# A helical minibinder against a gamma-glutamylcyclotransferase family protein

The target, a gamma-glutamylcyclotransferase family protein from Alkalicoccobacillus: MPTVFVYGTLLKNESNSHLLAGSVLLDANCYIYGELYDTSLGYPTVCVEMETDQVVWGELYEVRDEVLHKIDALEGYIGDELANDYDRLVINVYRRQAVTKALVYVYPSIKTAHMSLITSGRWRNR

The starting design, an 86-residue minibinder: LSLFSAAALRRLSEEERFEAFLEYMFRYIDEHVPSSEREKMYEKVERLRERFRAGELTPEEFQRKAAEVFAELRELRRRRYEEEER

Predicted complex (target, then binder):
């Protein structure tokens, strides 16, 4: 079963959290290294192309392949570089006493050039 | 030459990053937008650039307007992709 790190509208009690109903919550408070940005469209994105001390906080889920396909559709990930909205990468997620590799949806740095940095690293504290 | 790498962008001022994104959008139109829509989208990006350079927009206003224009560009690209894949 794929493991996904979420940091925006898929977080518990956010607008798309229903897509994760019935999935296994592995960690409710974990982080990745990266920069969290406000798209100004009601949702965030993350850029991980830099080395940084900044962190993005989120939740870690284990999901069935059916659920992953629904998340891909939400994020505009088709598996074709010419058509993807978000990219999907495998990255280290840092937990209290473990590091877990997980899928994360990201933007390349140029797509974030006009966006405001969310300095808290937490979508809910923007 | 990648002037828009993550390292390069982090060295730019806010104003310079906004200019970099405007340039990215012009190139995005050339590469990804259907020919029938290009002139309309050039005009939208050019008008945004003109207002930005004239000092008519706060950073927040630029961010929102740029996001809206780019969302339209992505939708046009997505529709083109779907038509070519049928």
């Amino acid at each position: 079963m794929p493991t996904v790190f979420v940091y925006g509208t898929l977080l518990k009690n956010e607008s798309n959290s229903h897509l994760l109903a019935g999935s296994v919550l592995l960690d409710a408070n974990c982080y990745i290294y990266g920069e969290l940005y406000d798209t100004s469209l009601g949702y965030p994105t993350v850029c991980v192309e830099m080395e940084t001390d900044q962190v993005v906080w989120g939740e870690l889920y284990e999901v069935r392949d059916e659920v992953l396909h629904k998340i891909d559709a939400l994020e505009g990930y088709i598996g074709d570089e010419l058509a993807n909205d978000y990219d999907r990468l495998v990255i280290n997620v840092y937990r209290r006493q473990a590091v877990t590799k997980a899928l994360v949806y990201v933007y390349p740095s140029i797509k974030t050039a006009h966006m405001s940095l969310i300095t808290s690293g937490r979508w809910r504290n923007r | 030459l990648s002037l828009f790498s993550a390292a390069a962008l982090r060295r730019l001022s806010e104003e310079e990053r906004f200019e970099a994104f405007l340039e990215y959008m012009f190139r995005y139109i050339d590469e990804h937008v259907p020919s029938s829509e290009r002139e309309k989208m050039y005009e939208k990006v050019e008008r945004l650039r003109e207002r930005f350079r004239a000092g008519e927009l706060t950073p927040e206003e630029f961010q929102r307007k740029a996001a809206e224009v780019f969302a339209e560009l992505r939708e046009l690209r997505r529709r083109r992709y779907e038509e070519e894949e049928r």

## The site

The binder's helices 1, 2 and 4 gathered around the target's stretch from Ser109 to Ser116, a short helix and the loop after it. Helix 1 also reached the target's Glu35, Glu49 and Met50, while helix 4 ran past target Leu41 to an acidic loop spanning Ile78 to Asp85.

All structures and outcomes here were computed, not measured. Each mutant was built on the best design so far, and its replacements were carried forward only if it did better.

## Around the target's His114

Relative to the starting design, R17I with F21Q made the protein a much poorer predicted binder. In helix 2, Arg17 had rested against target Ala113, and Phe21 against target Lys111 and His114. The mutant could not be placed with confidence. Losing the aromatic ring may have removed important packing, but the two replacements were not separated.

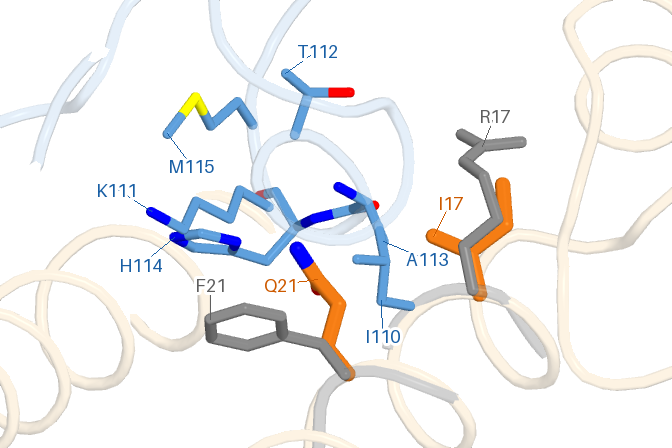
R17I and F21Q laid onto the earlier pose beside target Lys111, Ala113 and His114, with old side chains gray, new ones orange and target residues blue. Each close-up shows one of several predicted models, with close polar atoms joined by dashes; the discussion ignores those that don't recur across predictions.

With F62K and Q63K, predicted binding deteriorated. In helix 4, Gln63 had hydrogen-bonded to the target's His114 backbone and Ser116, and Lys63 kept only the latter bond. Lys62 lost the faint contact Phe62 had made with target His114, and binder Arg74 lost its salt bridge to target Asp85. An amide both donates and accepts hydrogen bonds, which may suit this loop better than lysine's amine.

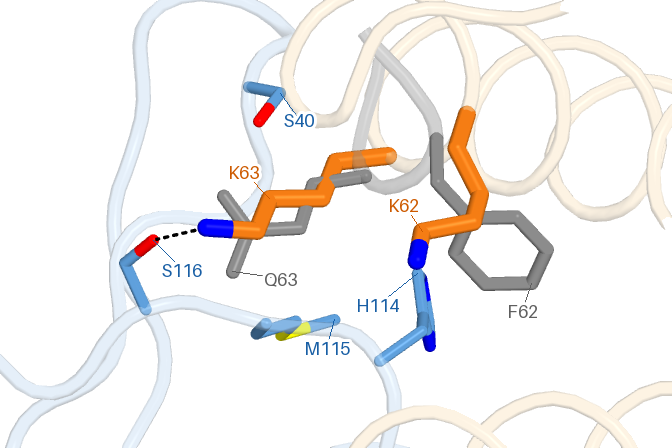
F62K and Q63K near target Ser40, His114, Met115 and Ser116.

## Helix 1 and the target's Ser109

In terms of modelled binding, L9S was a large step backward. The binder's Leu9 had lain against target Ser109 and Ile110, whereas serine made no lasting contact. A short polar side chain probably could neither reach nor cover the nonpolar isoleucine.

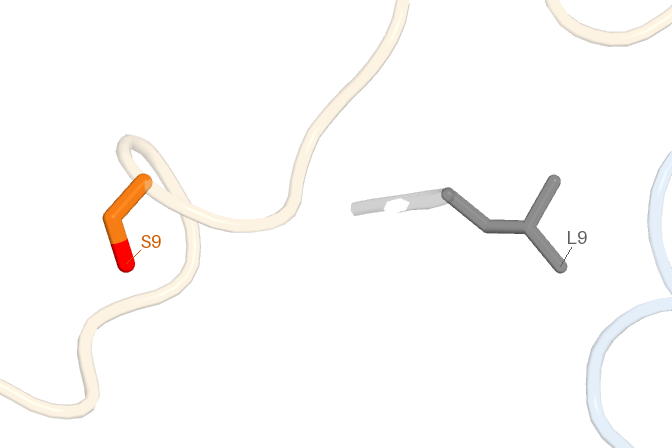
L9S, with the old binder laid onto the new pose and no target residue close enough to draw.

When F4Y and A6Q were made together, predicted binding went down. Phe4, in the loop before helix 1, had grazed target Ser109 and Ile110, and tyrosine held on to neither. Binder Ala6 had touched target Glu49, and glutamine added the target's Met50 and Ser109. Touching more residues evidently did not ensure a better fit.

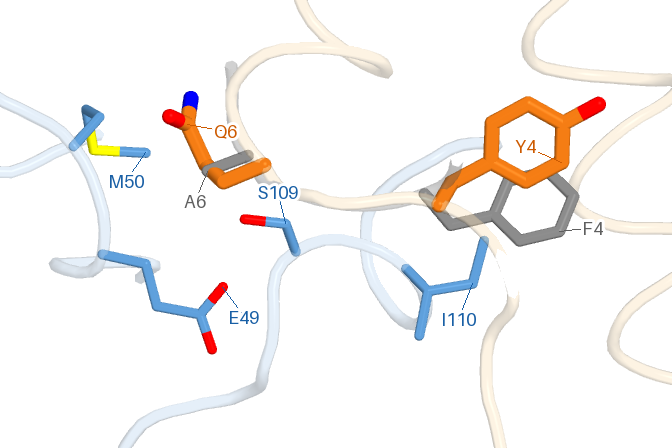
F4Y and A6Q with target Glu49, Met50, Ser109 and Ile110.

For predicted binding to the target, A6R was strongly detrimental. Arginine might seem a natural partner for target Glu49, which Ala6 had touched, but no reliable pose emerged. The long side chain may have needed more room than this position offered.

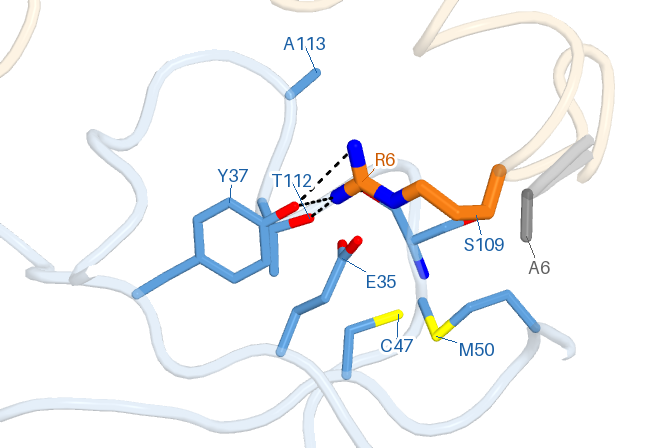
A6R among target Glu35, Tyr37, Met50 and Ser109.

## Helix 4 and the acidic loop

The mutant carrying R74Q and R77A was predicted to associate more readily than the starting design, and it became the best design so far. Binder Arg74 had formed a salt bridge with target Asp85 and a hydrogen bond with target Tyr107, whereas Gln74 bonded to the backbone of Asp85. Ala77 gave up arginine's hold on target Leu82 and only brushed neighboring Ala83.

Meanwhile, binder Arg78 took over the salt bridge, and binder Tyr81 shifted from the target's Asp80 and Ala83 to its Leu82. Shorter side chains may have let the helix settle differently on the loop, though neither replacement could be credited alone.

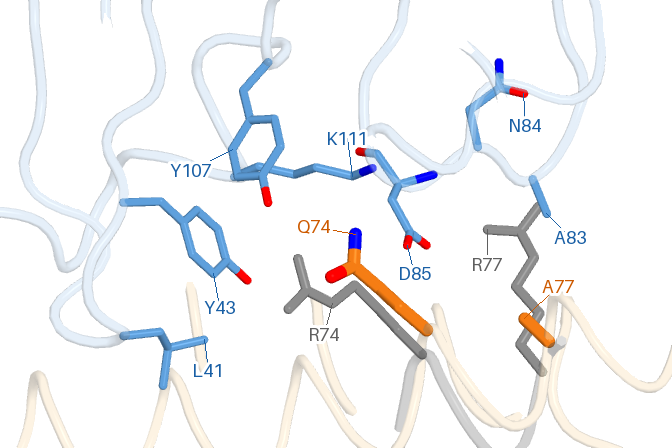
R74Q and R77A with target Ala83, Asp85, Tyr107 and Lys111.

Relative to the best design so far, Q74E gave a poorer predicted binder. Glutamate gained a salt bridge to target Lys111, but lost the hydrogen bond to the backbone of target Asp85 and put a negative charge beside that aspartate. Repulsion probably outweighed the new pairing.

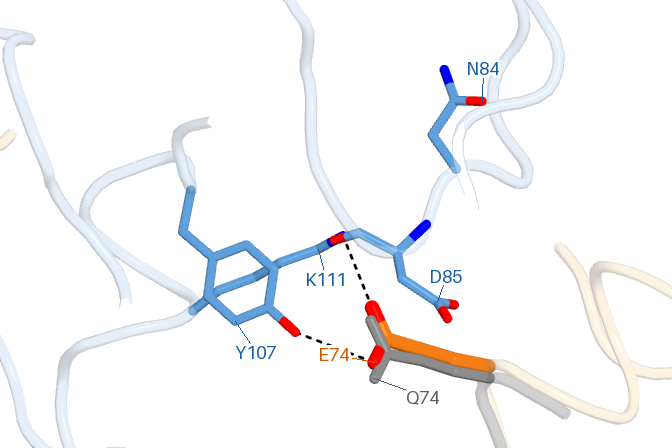
Q74E with target Asn84, Asp85, Tyr107 and Lys111.

## Across the three contacting helices

With A6L, computed binding deteriorated sharply. In the best design so far, Ala6 touched target Glu49 and Met50, and its backbone hydrogen-bonded to target Ser109. Leucine touched all three but lacked the bond. Together with the glutamine and arginine mutants, this suggested that position 6 needed a small side chain.

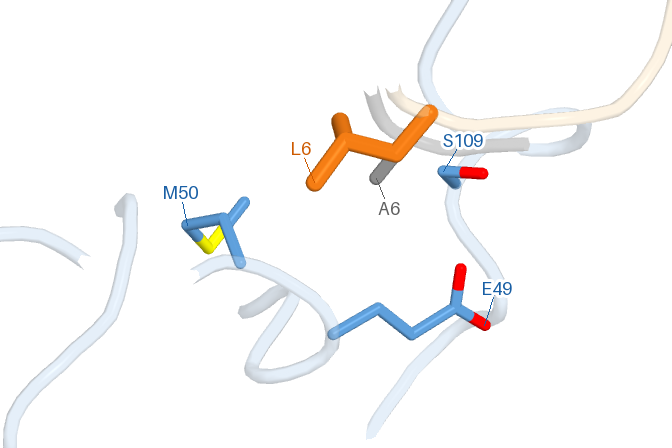
A6L beside target Glu49, Met50 and Ser109.

In terms of predicted binding, F18L with A71W was a major setback. Leu18 in helix 2 still met target His114, while position 71 in helix 4 traded a light touch on target Leu41 for one on Tyr43.

Elsewhere, binder Phe62 gained packing on target His114, and binder Gln74 switched its hydrogen bond from target Asp85 to Lys111. The binder's Arg17 lost a bond to the target's Ala113 backbone, and its Arg78 lost the salt bridge. The altered side-chain sizes may have unsettled the fit, but the cause was not isolated.

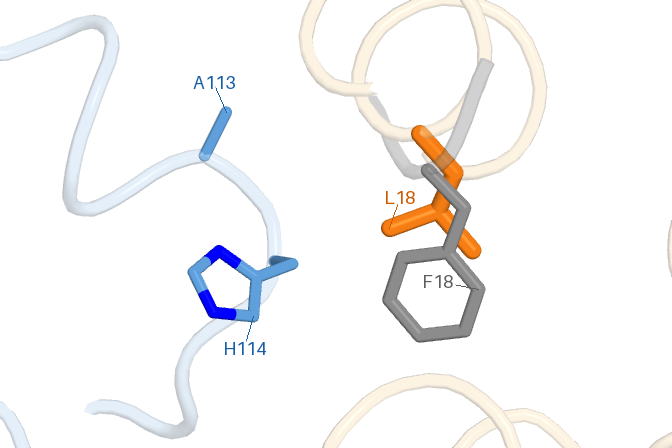
F18L next to target Ala113 and His114.

When F21M and Y24F were combined, modelled binding fell steeply. The binder's Phe21 and Tyr24 had together covered target Ile110, Lys111 and His114. The mutant adopted a different pose, with Met21 on target Glu49 and Phe24 on target Val48, Glu49 and Leu89. Hydrophobic character alone apparently did not hold helix 2 in place.

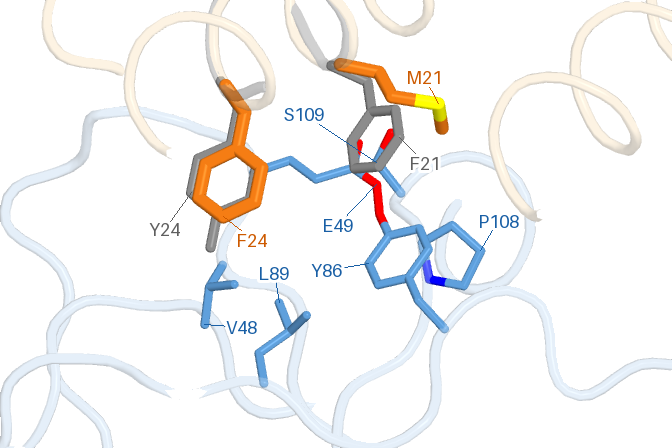
F21M and Y24F near target Val48, Glu49 and Leu89, with the old binder laid onto the new pose.

For expected binding, Q63E with Q74G was very harmful. The two glutamines had tied helix 4 to the target's His114, Ser116 and Asp85 through hydrogen bonds. In the changed pose, Glu63 merely grazed target Ile110, and Gly74 target His114. Glutamate cannot donate hydrogen bonds as an amide does, and glycine can loosen a helix, so either could have contributed.

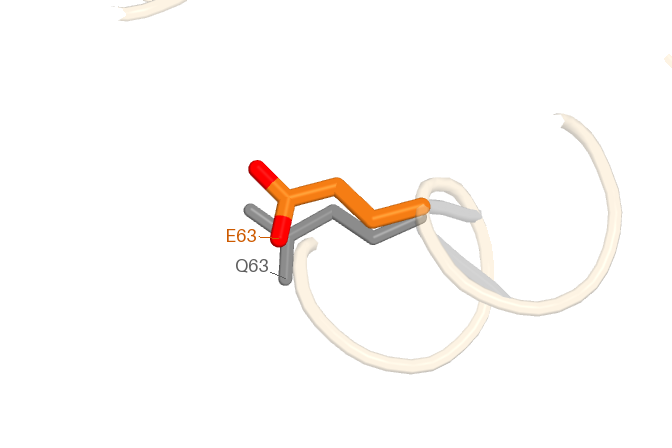
Q63E, with the old binder laid onto the new pose and no target residue within drawing range.

The R10I and A66K mutant was predicted to associate far less readily, and its placement was uncertain. Isoleucine could not replace the salt bridge from binder Arg10 to target Glu35. Lysine brought length and charge where binder Ala66 had sat against target His114. Lost attraction and crowding were both plausible causes.

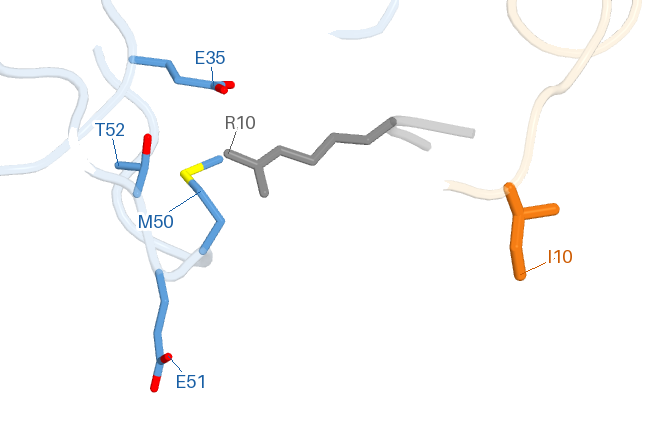
R10I laid onto the earlier pose, near target Glu35, Met50 and Glu51.

## Around the target's Leu41, Lys111 and His114

Relative to the best design so far, P59V with A67G made a better predicted binder, and both replacements were kept alongside R74Q and R77A. Neither proline nor valine at position 59 in helix 4 made steady contact with the target. Ala67 had leaned on target Leu41, whereas Gly67 only skimmed the target's Leu41 and His114. These contacts did not explain the gain.

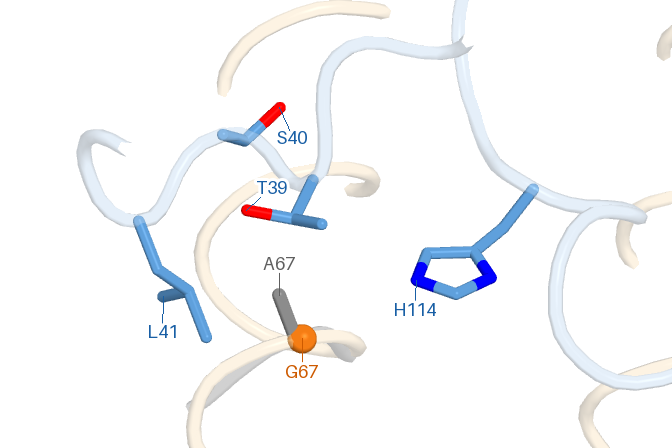
A67G with target Thr39, Ser40, Leu41 and His114.

With Y24I, predicted binding declined from this new level. The binder's Tyr24 had spanned target Ile110 and Lys111, but isoleucine reached only Ile110. Binder Leu9 moved from target Ile110 to Ala113, binder Leu1 picked up Ile110, and binder Gln74 left target Asp85. The broad ring probably covered the target's short helix better than a branched side chain.

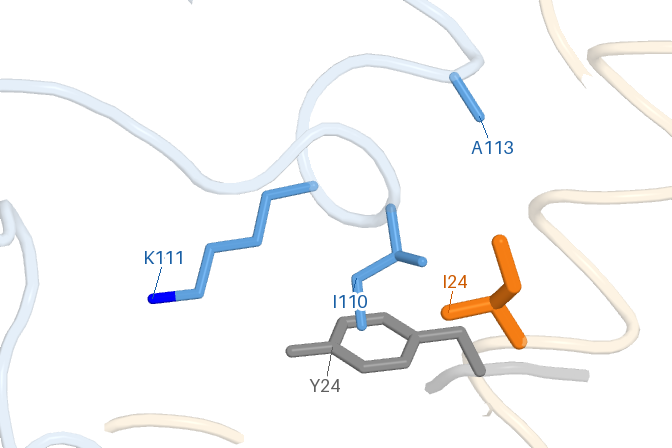
Y24I beside target Ile110, Lys111 and Ala113.

In terms of computed binding, F70Y was a long step backward. Both rings lay against target Lys111 from helix 4, but binder Gln74 lost its bond to the target's Asp85 backbone, and binder Arg78 lost contact with target Ile78. The added hydroxyl may have been hard to accommodate, although the contacts did not account for so large a drop.

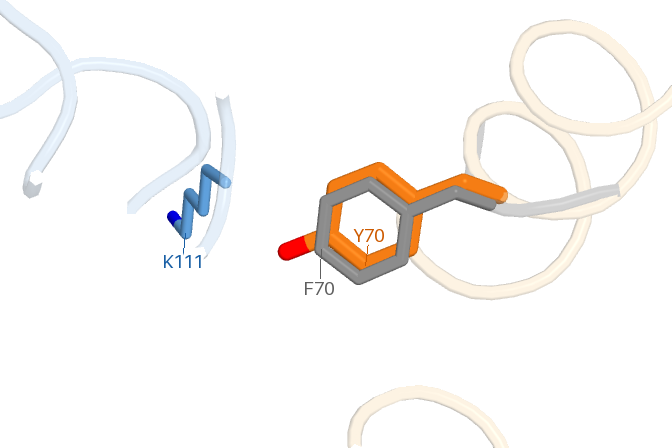
F70Y beside target Lys111.

When F21W was paired with Y24K, expected binding went far down, and no dependable pose was found. Binder Phe21 had fitted against target Lys111, Ala113 and His114, and binder Tyr24 against target Ile110 and Lys111. Tryptophan may have been too bulky, and the new lysine may have been repelled by the target's Lys111.

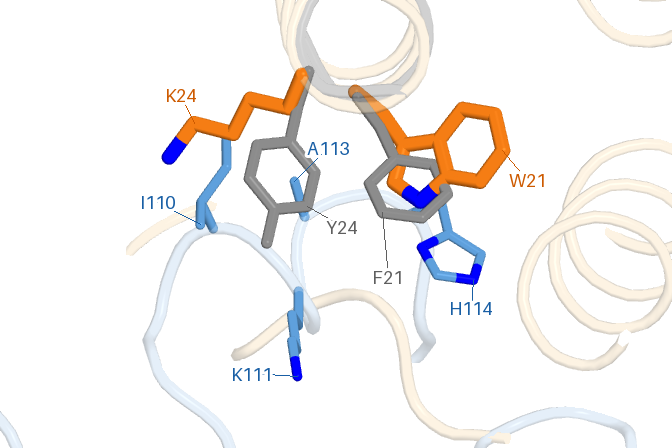
F21W and Y24K laid onto the earlier pose, with target Ile110, Lys111, Ala113 and His114.

For predicted binding, Q63H was severely detrimental, leaving the complex without a trustworthy model. This mutant isolated binder position 63. Histidine can form hydrogen bonds, but its rigid ring probably could not reach both the target's His114 backbone and Ser116 as glutamine had.

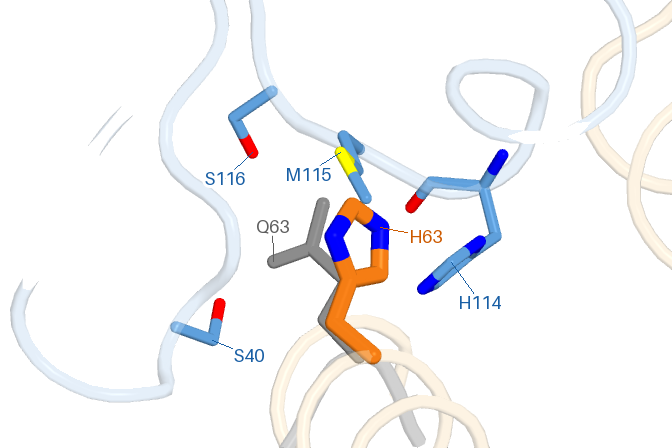
Q63H with target Ser40, His114, Met115 and Ser116.

The Q63L and R64Q mutant was expected to associate much less readily, and it too could not be placed reliably. Binder Arg64 had only brushed target Ser40 and Leu41, whereas leucine could make neither of Gln63's hydrogen bonds. Given the other replacements at position 63, Q63L was the likelier cause.

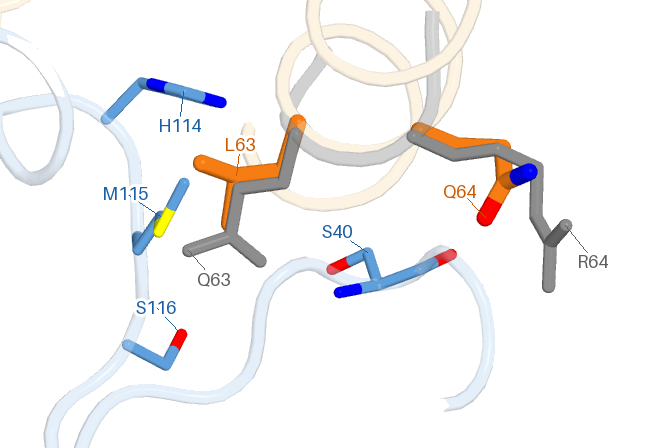
Q63L and R64Q near target Ser40, His114 and Ser116.

## Helix 2 and the acidic loop

Relative to the best design so far, H32A produced a better predicted binder and was kept. Binder His32 had scarcely reached target Ala83, while alanine nestled against target Leu82. Binder Leu1 also met that leucine, binder Tyr28 hydrogen-bonded to its backbone, and binder Ser2 touched target Ile110.

The smaller side chain may have allowed a closer approach to the loop. The gain came even though the binder lost Ala6's contact with target Met50, along with the Gln74 hydrogen bond and Arg78 salt bridge to target Asp85.

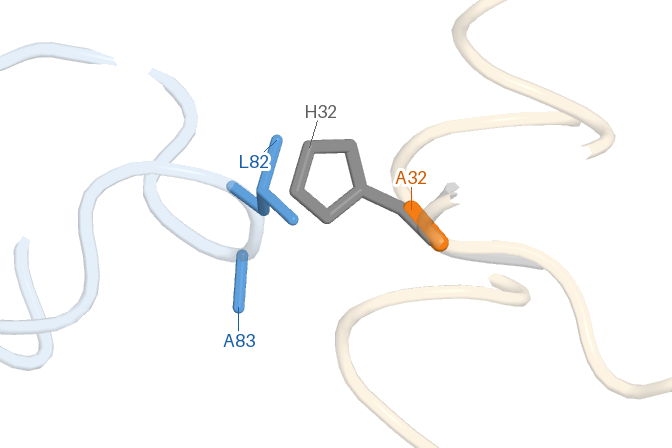
H32A beside target Leu82 and Ala83.

## The whole interface

The best design overall carried H32A, P59V, A67G, R74Q and R77A. It was predicted to bind far better than the starting design, with a confidently modelled interface.

Its sequence: LSLFSAAALRRLSEEERFEAFLEYMFRYIDEAVPSSEREKMYEKVERLRERFRAGELTVEEFQRKAGEVFAELQELARRRYEEEER

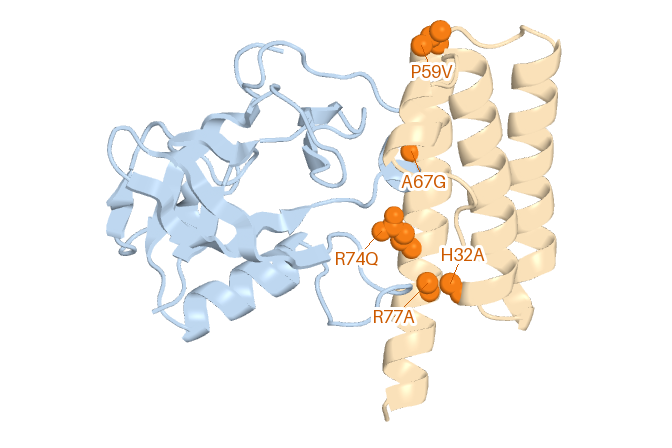
The final complex, with the target pale blue, the binder pale orange and side chains that differ from the start as orange spheres.

The predictions favored a binder that covered the target's Ile110, Lys111 and His114 with nonpolar and aromatic side chains. Single replacements supported leucine at binder position 9, tyrosine at 24 and phenylalanine at 70, as well as a small alanine at 6 and a hydrogen-bonding glutamine at 63. The case for the binder's Phe18, Phe21, Ala66 and salt-bridging Arg10 rested on double mutants and was less certain.

Along the target's acidic loop, the predictions favored alanine at binder position 32 and the Gln74 and Ala77 pair, while a salt bridge to target Asp85 was dispensable. They also favored binder Val59 with Gly67, for unclear reasons. They argued against bulk at position 6, a short polar residue at 9, a negative charge at 74, any tested substitute for Gln63, and even conservative changes to the central aromatic rings.